The target is a DUF6953 family protein from Rhizobium fredii.

Target sequence: MTAKANDVAAWMMDALAADGTLYQDVAASSVADRFGQDFLIINANGNFGLSKAVLAAFNKLSGDNVVWSKSERCWRFRQDYDLPGRQQP

Starting antibody Fv, numbered sequentially along each chain: VH: EVQLVESGGGLVKPGGSLKLSCAASGFTVSEYIMSWVRQTPEKRLEWVAMINNGDGSTYYPDSVKGRFTISRDNAKNTLYLQMSSLRSEDTAMYYCARGFKLLSLDYWGQGTLVTVSA VL: DIQMTQSPASQSASLGESVTITCLASQTISSFLAWYQQKPGKSPQLLIYAASKLMDGVPSRFSGSGSGTKFSFKISSLQAEDFVSYYCQQYRQVSTTFGGGTKLEIK

Predicted structure:
Amino acid sequence: MTAKANDVAAWMMDALAADGTLYQDVAASSVADRFGQDFLIINANGNFGLSKAVLAAFNKLSGDNVVWSKSERCWRFRQDYDLPGRQQP
Amino acid sequence: EVQLVESGGGLVKPGGSLKLSCAASGFTVSEYIMSWVRQTPEKRLEWVAMINNGDGSTYYPDSVKGRFTISRDNAKNTLYLQMSSLRSEDTAMYYCARGFKLLSLDYWGQGTLVTVSA
Amino acid sequence: DIQMTQSPASQSASLGESVTITCLASQTISSFLAWYQQKPGKSPQLLIYAASKLMDGVPSRFSGSGSGTKFSFKISSLQAEDFVSYYCQQYRQVSTTFGGGTKLEIK
Repeated sequence: MTAKANDVAAWMMDALAADGTLYQDVAASSVADRFGQDFLIINANGNFGLSKAVLAAFNKLSGDNVVWSKSERCWRFRQDYDLPGRQQP
Repeated sequence: EVQLVESGGGLVKPGGSLKLSCAASGFTVSEYIMSWVRQTPEKRLEWVAMINNGDGSTYYPDSVKGRFTISRDNAKNTLYLQMSSLRSEDTAMYYCARGFKLLSLDYWGQGTLVTVSA
Repeated sequence: DIQMTQSPASQSASLGESVTITCLASQTISSFLAWYQQKPGKSPQLLIYAASKLMDGVPSRFSGSGSGTKFSFKISSLQAEDFVSYYCQQYRQVSTTFGGGTKLEIK
């Protein structure tokens, strides 16, 4: 049952649209406050991340227009200089 | 019924080693974040080790890093804390505990006492 | 590491009174805060997580509030079994830390 994961993903899209950038740590904290801590995990580097269900829902909702910046640890809108795919340096 | 039972505590001299065990029942240890927390004679609670669910990544505070190692044996459903280079300030009651929401800890064992004294 | 300053270290009170325990974090921990009760000779017991959410079976006279850096834990209508020790814990980071504790004593 991923109905709540879809709600979290929708909120993440709204937050991204409002600010232009959504940092993973800000997303995790905001999601915990708004939806509860069940949607959070501990990433391999020891930082908070979002659950697989939430990320799957967010990736589906955001499509090709949103990329992930590894160096900035944030989602942002795709730019003309971006590489193909979601993952960006 | 969730239970955590620590064992392996005892008296050890400074510089010595000791391995603590935590037998878990009522849940699968690899599905939860598991931690060791110690309580000093002054009643301070100090986190000393964590093993993440799934990938088994481990984390330690600087005070024990390089001296303590958390591990688990999924076949035995048991958590371990290997301690080495023990110091008098490591004297404490050692608890194993299960993560509830992230690192909040919903079930604790009864503890095993480690005394480090010359 | 995030330092948790818990106050008071000890508090005397009478049956039926209310008490409030405070924890201050050295930097924001959002609502990643837990409260524990510890009876003498026993391990800690989780009462509250996410700053304000009661664990199942915890009496409603216990409550928690706060976000960011300042957190309060309140016991209303103190019962005899409540005169034990209490600890807060930040779990905003993997390097979780506990407050110094509060021992609640009956007058």

All structures and changes in binding described here come from computation, and none has been measured.

## Round 1: VH L102I and VL R92F

With VH L102I and VL R92F together, the antibody is predicted to bind more weakly. In CDR-H3, isoleucine meets the same hydrophobic target residues as leucine: Leu40, Ile41, Ile42 and Phe48. In CDR-L3, arginine lies against target Phe48, whereas phenylalanine only grazes it. That reduced packing may explain the loss, although this pair cannot separate the substitutions. The starting design remains the baseline.

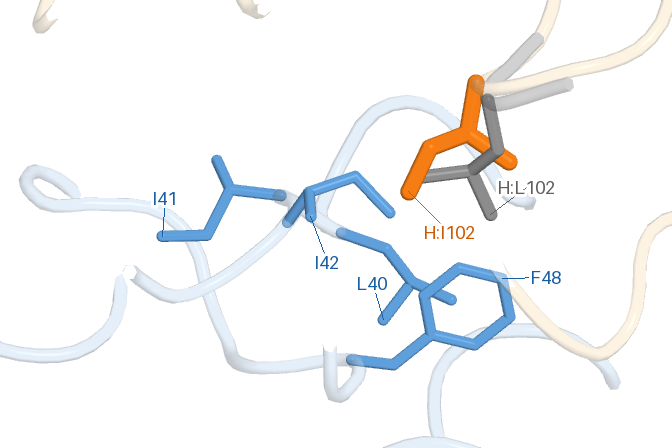
VH L102I beside target Leu40, Ile41, Ile42 and Phe48, with the old side chain gray, the new one orange and the target blue. Each close-up shows one of several predicted models, with close polar atoms joined by dashes; the text goes by what most predictions agree on, which may be fewer bonds.

## Round 2: VH N53D

VH N53D leaves predicted binding about the same. Neither asparagine nor aspartate at this CDR-H2 position makes a lasting contact with the target, so the added charge appears to have no partner. The baseline stands.

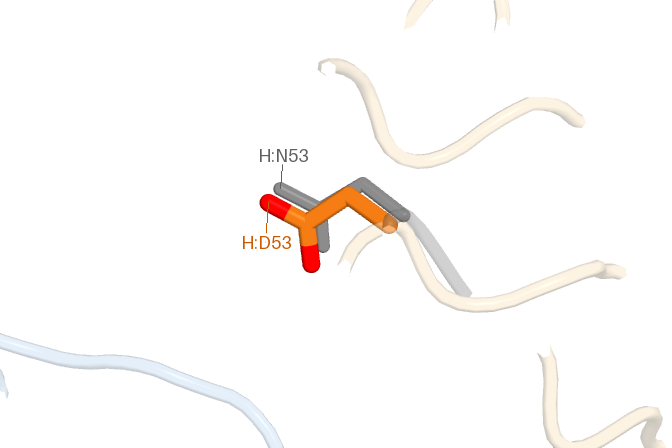
VH N53D, with no target residue near enough to be drawn.

## Round 3: VH N53D and VL Q93E

Combining VH N53D with VL Q93E gives essentially no predicted change. VH Asp53 again finds no partner. In CDR-L3, Gln93 has no stable contact, and glutamate merely brushes target Phe48, whose ring offers no complementary charge. Neither substitution is kept.

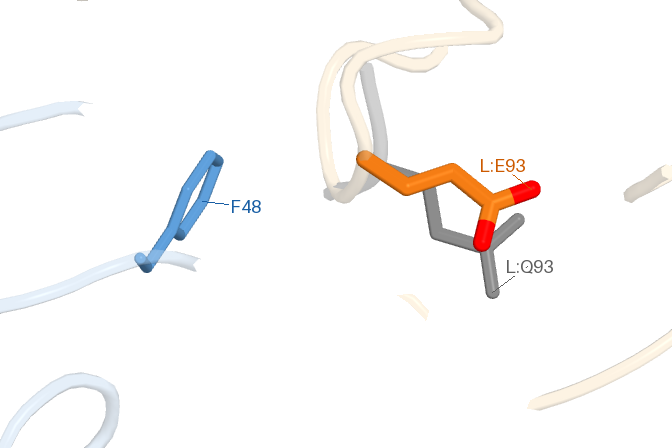
VL Q93E near target Phe48.

## Round 4: VH N52T

The VH N52T variant is predicted to bind much more weakly. In the baseline, this CDR-H2 asparagine hydrogen-bonds to the backbone of target Ile42, on a strand. Shorter, β-branched threonine may be unable to reproduce that bond, but the variant's pose is too uncertain to tell. Asparagine stays.

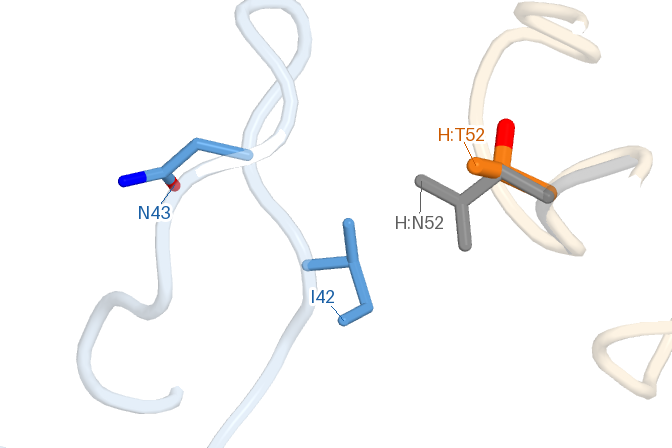
VH N52T laid onto the earlier design's pose, beside target Ile42 and Asn43.

## Round 5: VH L102I and VL S30A

Predicted binding is little changed by VH L102I with VL S30A. Isoleucine again preserves leucine's hydrophobic contacts, while alanine in CDR-L1 gives up only a faint touch on target Ser29. This suggests that VH Ile102 is tolerated and that VL R92F caused the loss in round 1. The baseline is unchanged.

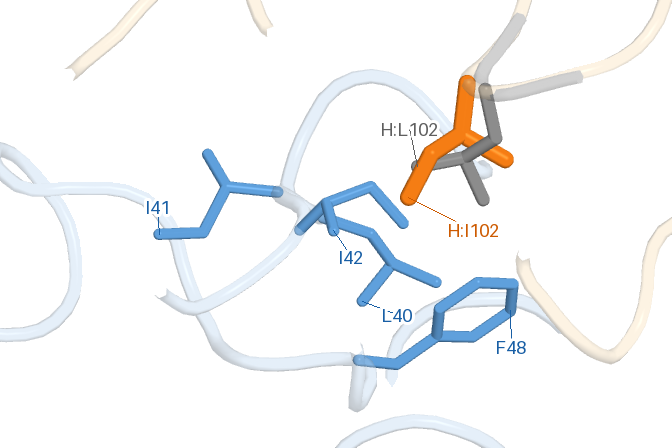
VH L102I against target Leu40, Ile41, Ile42 and Phe48.

## Round 6: VH Y59W and VL S31K

A design carrying VH Y59W and VL S31K is predicted to bind more tightly. VH Tyr59, in CDR-H2, hydrogen-bonds to the backbone of target Asn43 and Ala44 and rests on Gly46. Tryptophan loses those bonds but covers both Asn45 and Gly46, where glycine's lack of a side chain plausibly lets a broad ring lie close.

In CDR-L1, serine skims target Asp33 and Gln37, and lysine skims only Gln37. Neither substitution can be credited alone, and both enter the baseline.

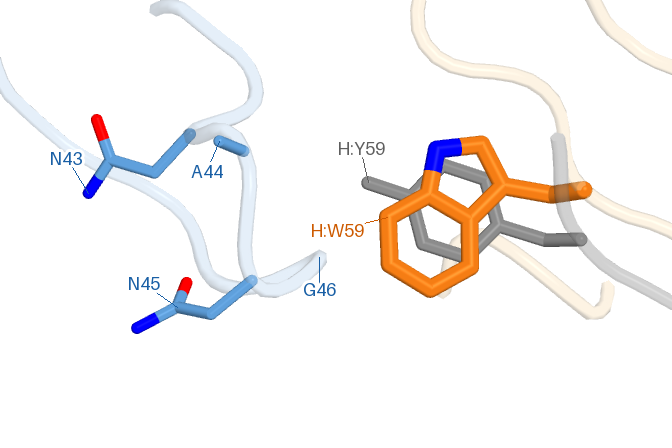
VH Y59W beside target Asn43, Ala44, Asn45 and Gly46.

## Round 7: VH K101I

VH K101I is also predicted to bind more tightly. Lysine in CDR-H3 forms a salt bridge with target Asp38, whereas isoleucine packs against both Gln37 and Asp38 on their helix. VL Lys31 also gains a backbone hydrogen bond with target Gln37. Salt bridges must repay the cost of stripping water from their charges, so the new packing and bond may be worth more. This becomes the baseline.

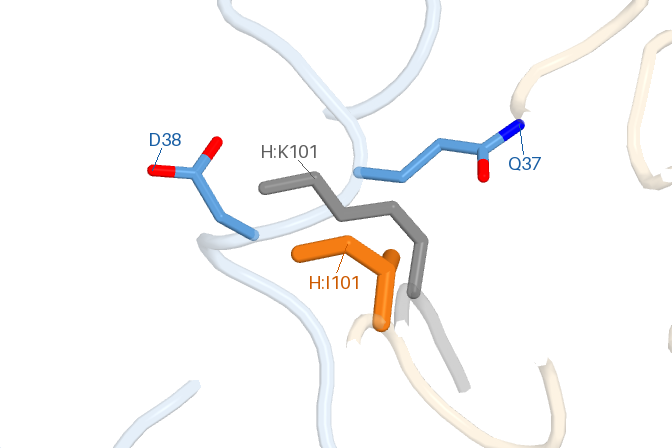
VH K101I beside target Gln37 and Asp38.

## Round 8: VL F32Y

With VL F32Y, the antibody is predicted to bind about as tightly as the baseline. Either ring at this CDR-L1 position sits against target Gln37, Leu40 and Phe48. The added hydroxyl makes no new bond to the target, which suggests that the ring does the work. Phenylalanine is retained.

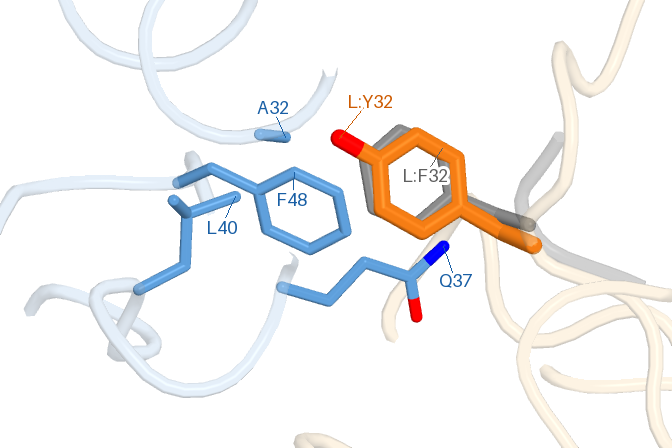
VL F32Y among target Ala32, Gln37, Leu40 and Phe48.

## Round 9: VH G54E

After VH G54E, the design is predicted to bind more tightly. Glycine makes no persistent contact from CDR-H2, but glutamate reaches target Ile41, presumably through its methylene groups. Neighbouring VH Asp55 now meets target Ala44, while VH Met50 loses its contact with Ile42. The gain seems to come from wider packing, since Glu54 shows no salt bridge. The substitution joins the baseline.

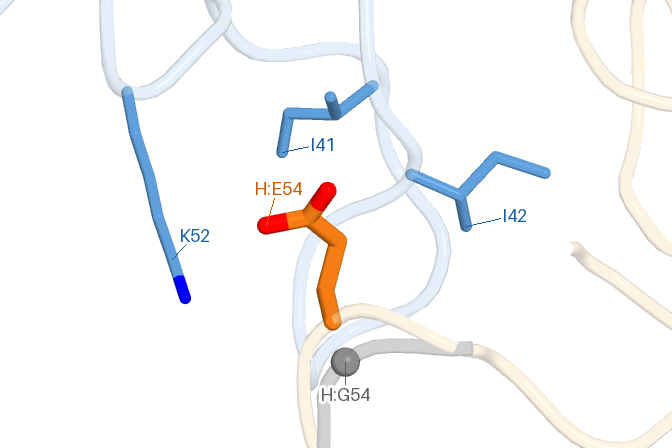
VH G54E near target Ile41, Ile42 and Lys52.

## Round 10: VH I101V

VH I101V makes no appreciable difference to predicted binding. Valine, one carbon smaller, keeps the contact with target Gln37 and loses the one with Asp38. Gln37 therefore appears to be the more important partner. The baseline keeps isoleucine.

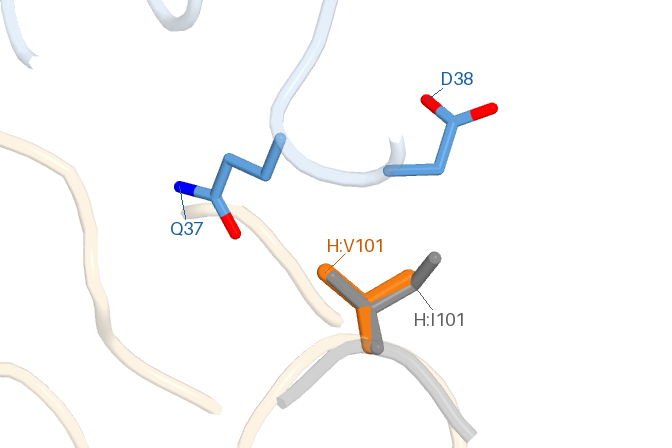
VH I101V beside target Gln37 and Asp38.

## Round 11: VH N52H

With VH N52H, the antibody is predicted to bind far more weakly. Histidine keeps the hydrogen bond to the target Ile42 backbone and adds packing against Ile42, Asn43 and Ala44. VH Glu54 gains a salt bridge with target Lys52, and VH Leu102 gains contact with Ile42.

However, packing is lost between VH Glu54 and target Ile41, VH Asp55 and target Ala44, and VL Val94 and target Ile42. The larger ring may displace its neighbours at a cost the new contacts cannot repay. The baseline holds.

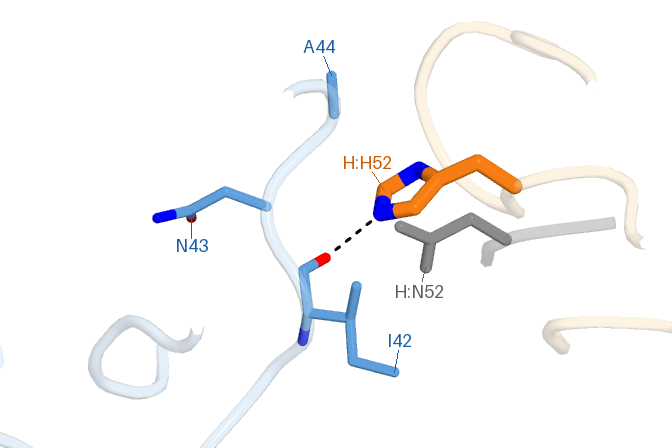
VH N52H beside target Ile42, Asn43 and Ala44.

## Round 12: VH L102E and VL F32Y

The pair VH L102E and VL F32Y is predicted to bind much more weakly. No reliable pose emerges, so the new contacts are unknown. In the baseline, VH Leu102 covers target Leu40, Ile41 and Phe48, and VL Phe32 shares Leu40 and Phe48. Because tyrosine was tolerated in round 8, the likelier cause is glutamate's charge on this hydrophobic patch. Both substitutions are dropped.

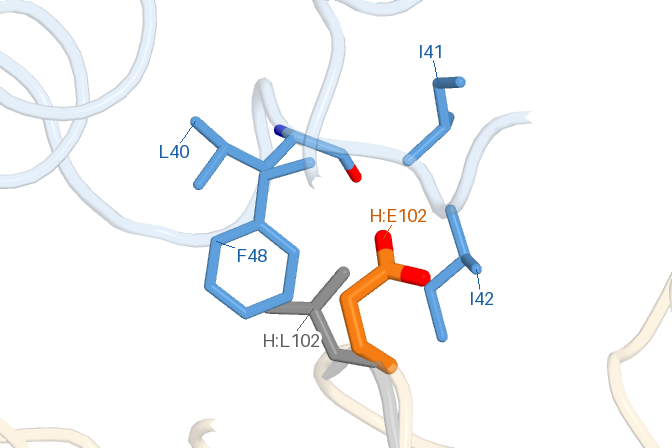
VH L102E laid onto the earlier design's pose, beside target Leu40, Ile41, Ile42 and Phe48.

## Round 13: VL K31I

The VL K31I design is predicted to bind far more weakly. Its backbone hydrogen bond with target Gln37 survives, so the contacts do not explain the loss. Lysine's charge may suit the nearby acidic target residues, or isoleucine may fit the loop poorly, but both ideas are conjecture. Lysine remains.

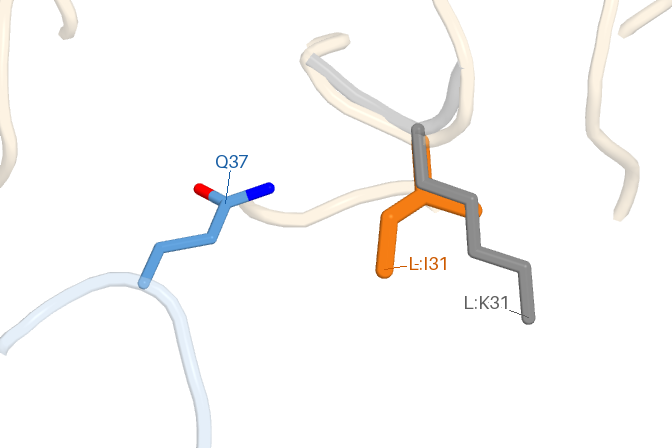
VL K31I beside target Gln37.

## Round 14: VH E54D and VH W59Y

Together, VH E54D and VH W59Y are predicted to bind more weakly. The shorter aspartate exchanges packing on target Ile41 for a salt bridge with Lys52. Tyrosine hydrogen-bonds to the backbone of target Ala44 and Gly46 and still rests on Gly46, but no longer covers Asn45. Both trade packing for polar contacts, apparently a poor exchange, though their shares are unresolved. Neither is adopted.

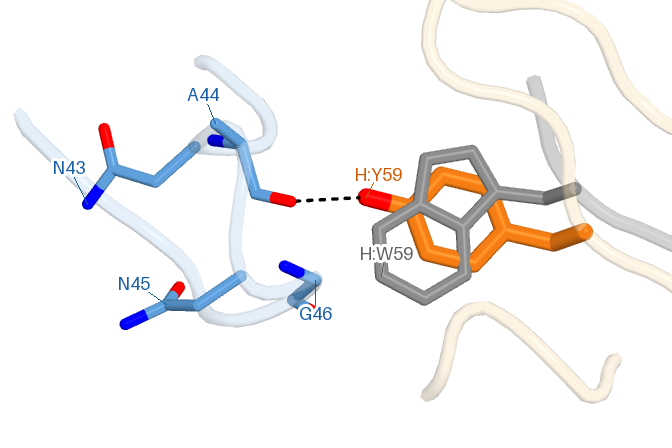
VH W59Y beside target Asn43, Ala44, Asn45 and Gly46.

## Round 15: VH N52Y

With VH N52Y, the design is predicted to bind much more weakly. The pose changes, and tyrosine lies against target Ile42 while hydrogen-bonding to the backbone of Leu40 instead of Ile42. Since threonine and histidine also fare badly, the site seems to need asparagine's particular size and geometry. The baseline is retained.

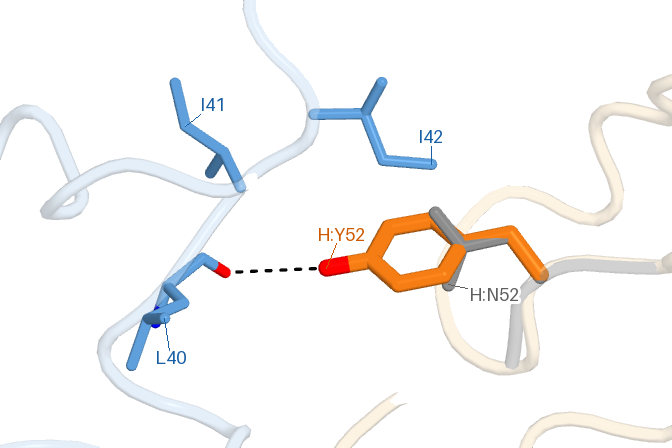
VH N52Y near target Leu40, Ile41 and Ile42, with the old binder laid onto the new pose.

## The resulting design

The best design is the round 9 baseline, carrying VH G54E, VH Y59W, VH K101I and VL S31K. It is predicted to bind far more tightly than the starting antibody, with a confidently modelled interface.

Final sequence: VH: EVQLVESGGGLVKPGGSLKLSCAASGFTVSEYIMSWVRQTPEKRLEWVAMINNEDGSTWYPDSVKGRFTISRDNAKNTLYLQMSSLRSEDTAMYYCARGFILLSLDYWGQGTLVTVSA VL: DIQMTQSPASQSASLGESVTITCLASQTISKFLAWYQQKPGKSPQLLIYAASKLMDGVPSRFSGSGSGTKFSFKISSLQAEDFVSYYCQQYRQVSTTFGGGTKLEIK

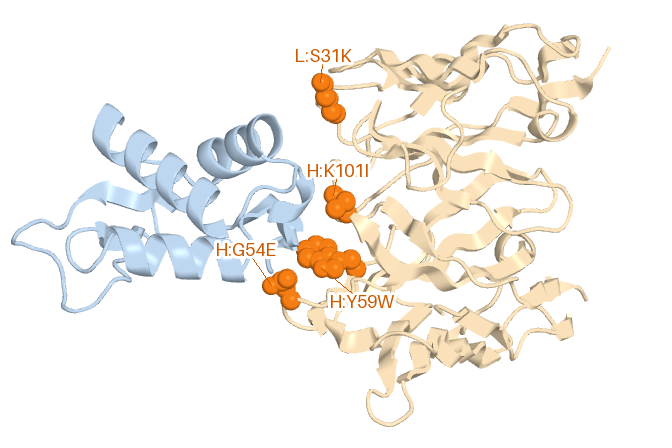
The whole final complex, with the target pale blue, the binder pale orange and side chains that differ from the start as orange spheres.

## What the target asks of a binder

The predictions favor nonpolar cover for target Leu40, Ile41, Ile42 and Phe48. Leucine or isoleucine suits VH 102, and phenylalanine or tyrosine suits VL 32. VH Ile33, VH Leu103 and VL Val94 cover target Ile42, while VL Tyr91 hydrogen-bonds to target Gln37, although these four were never varied. VH Asn52, bonded to the target Ile42 backbone, tolerates none of the replacements tried.

Around this core, the predictions favor isoleucine or valine at VH 101 against target Gln37, and glutamate at VH 54 reaching target Ile41. They also favor lysine at VL 31 and, on evidence from paired substitutions, tryptophan at VH 59 over target Asn45 and Gly46, and arginine at VL 92 against target Phe48.

They argue against replacing VH Asn52, placing isoleucine at VL 31 and, probably, putting a charge at VH 102. They also discourage giving up packing for a salt bridge to target Asp38 or Lys52.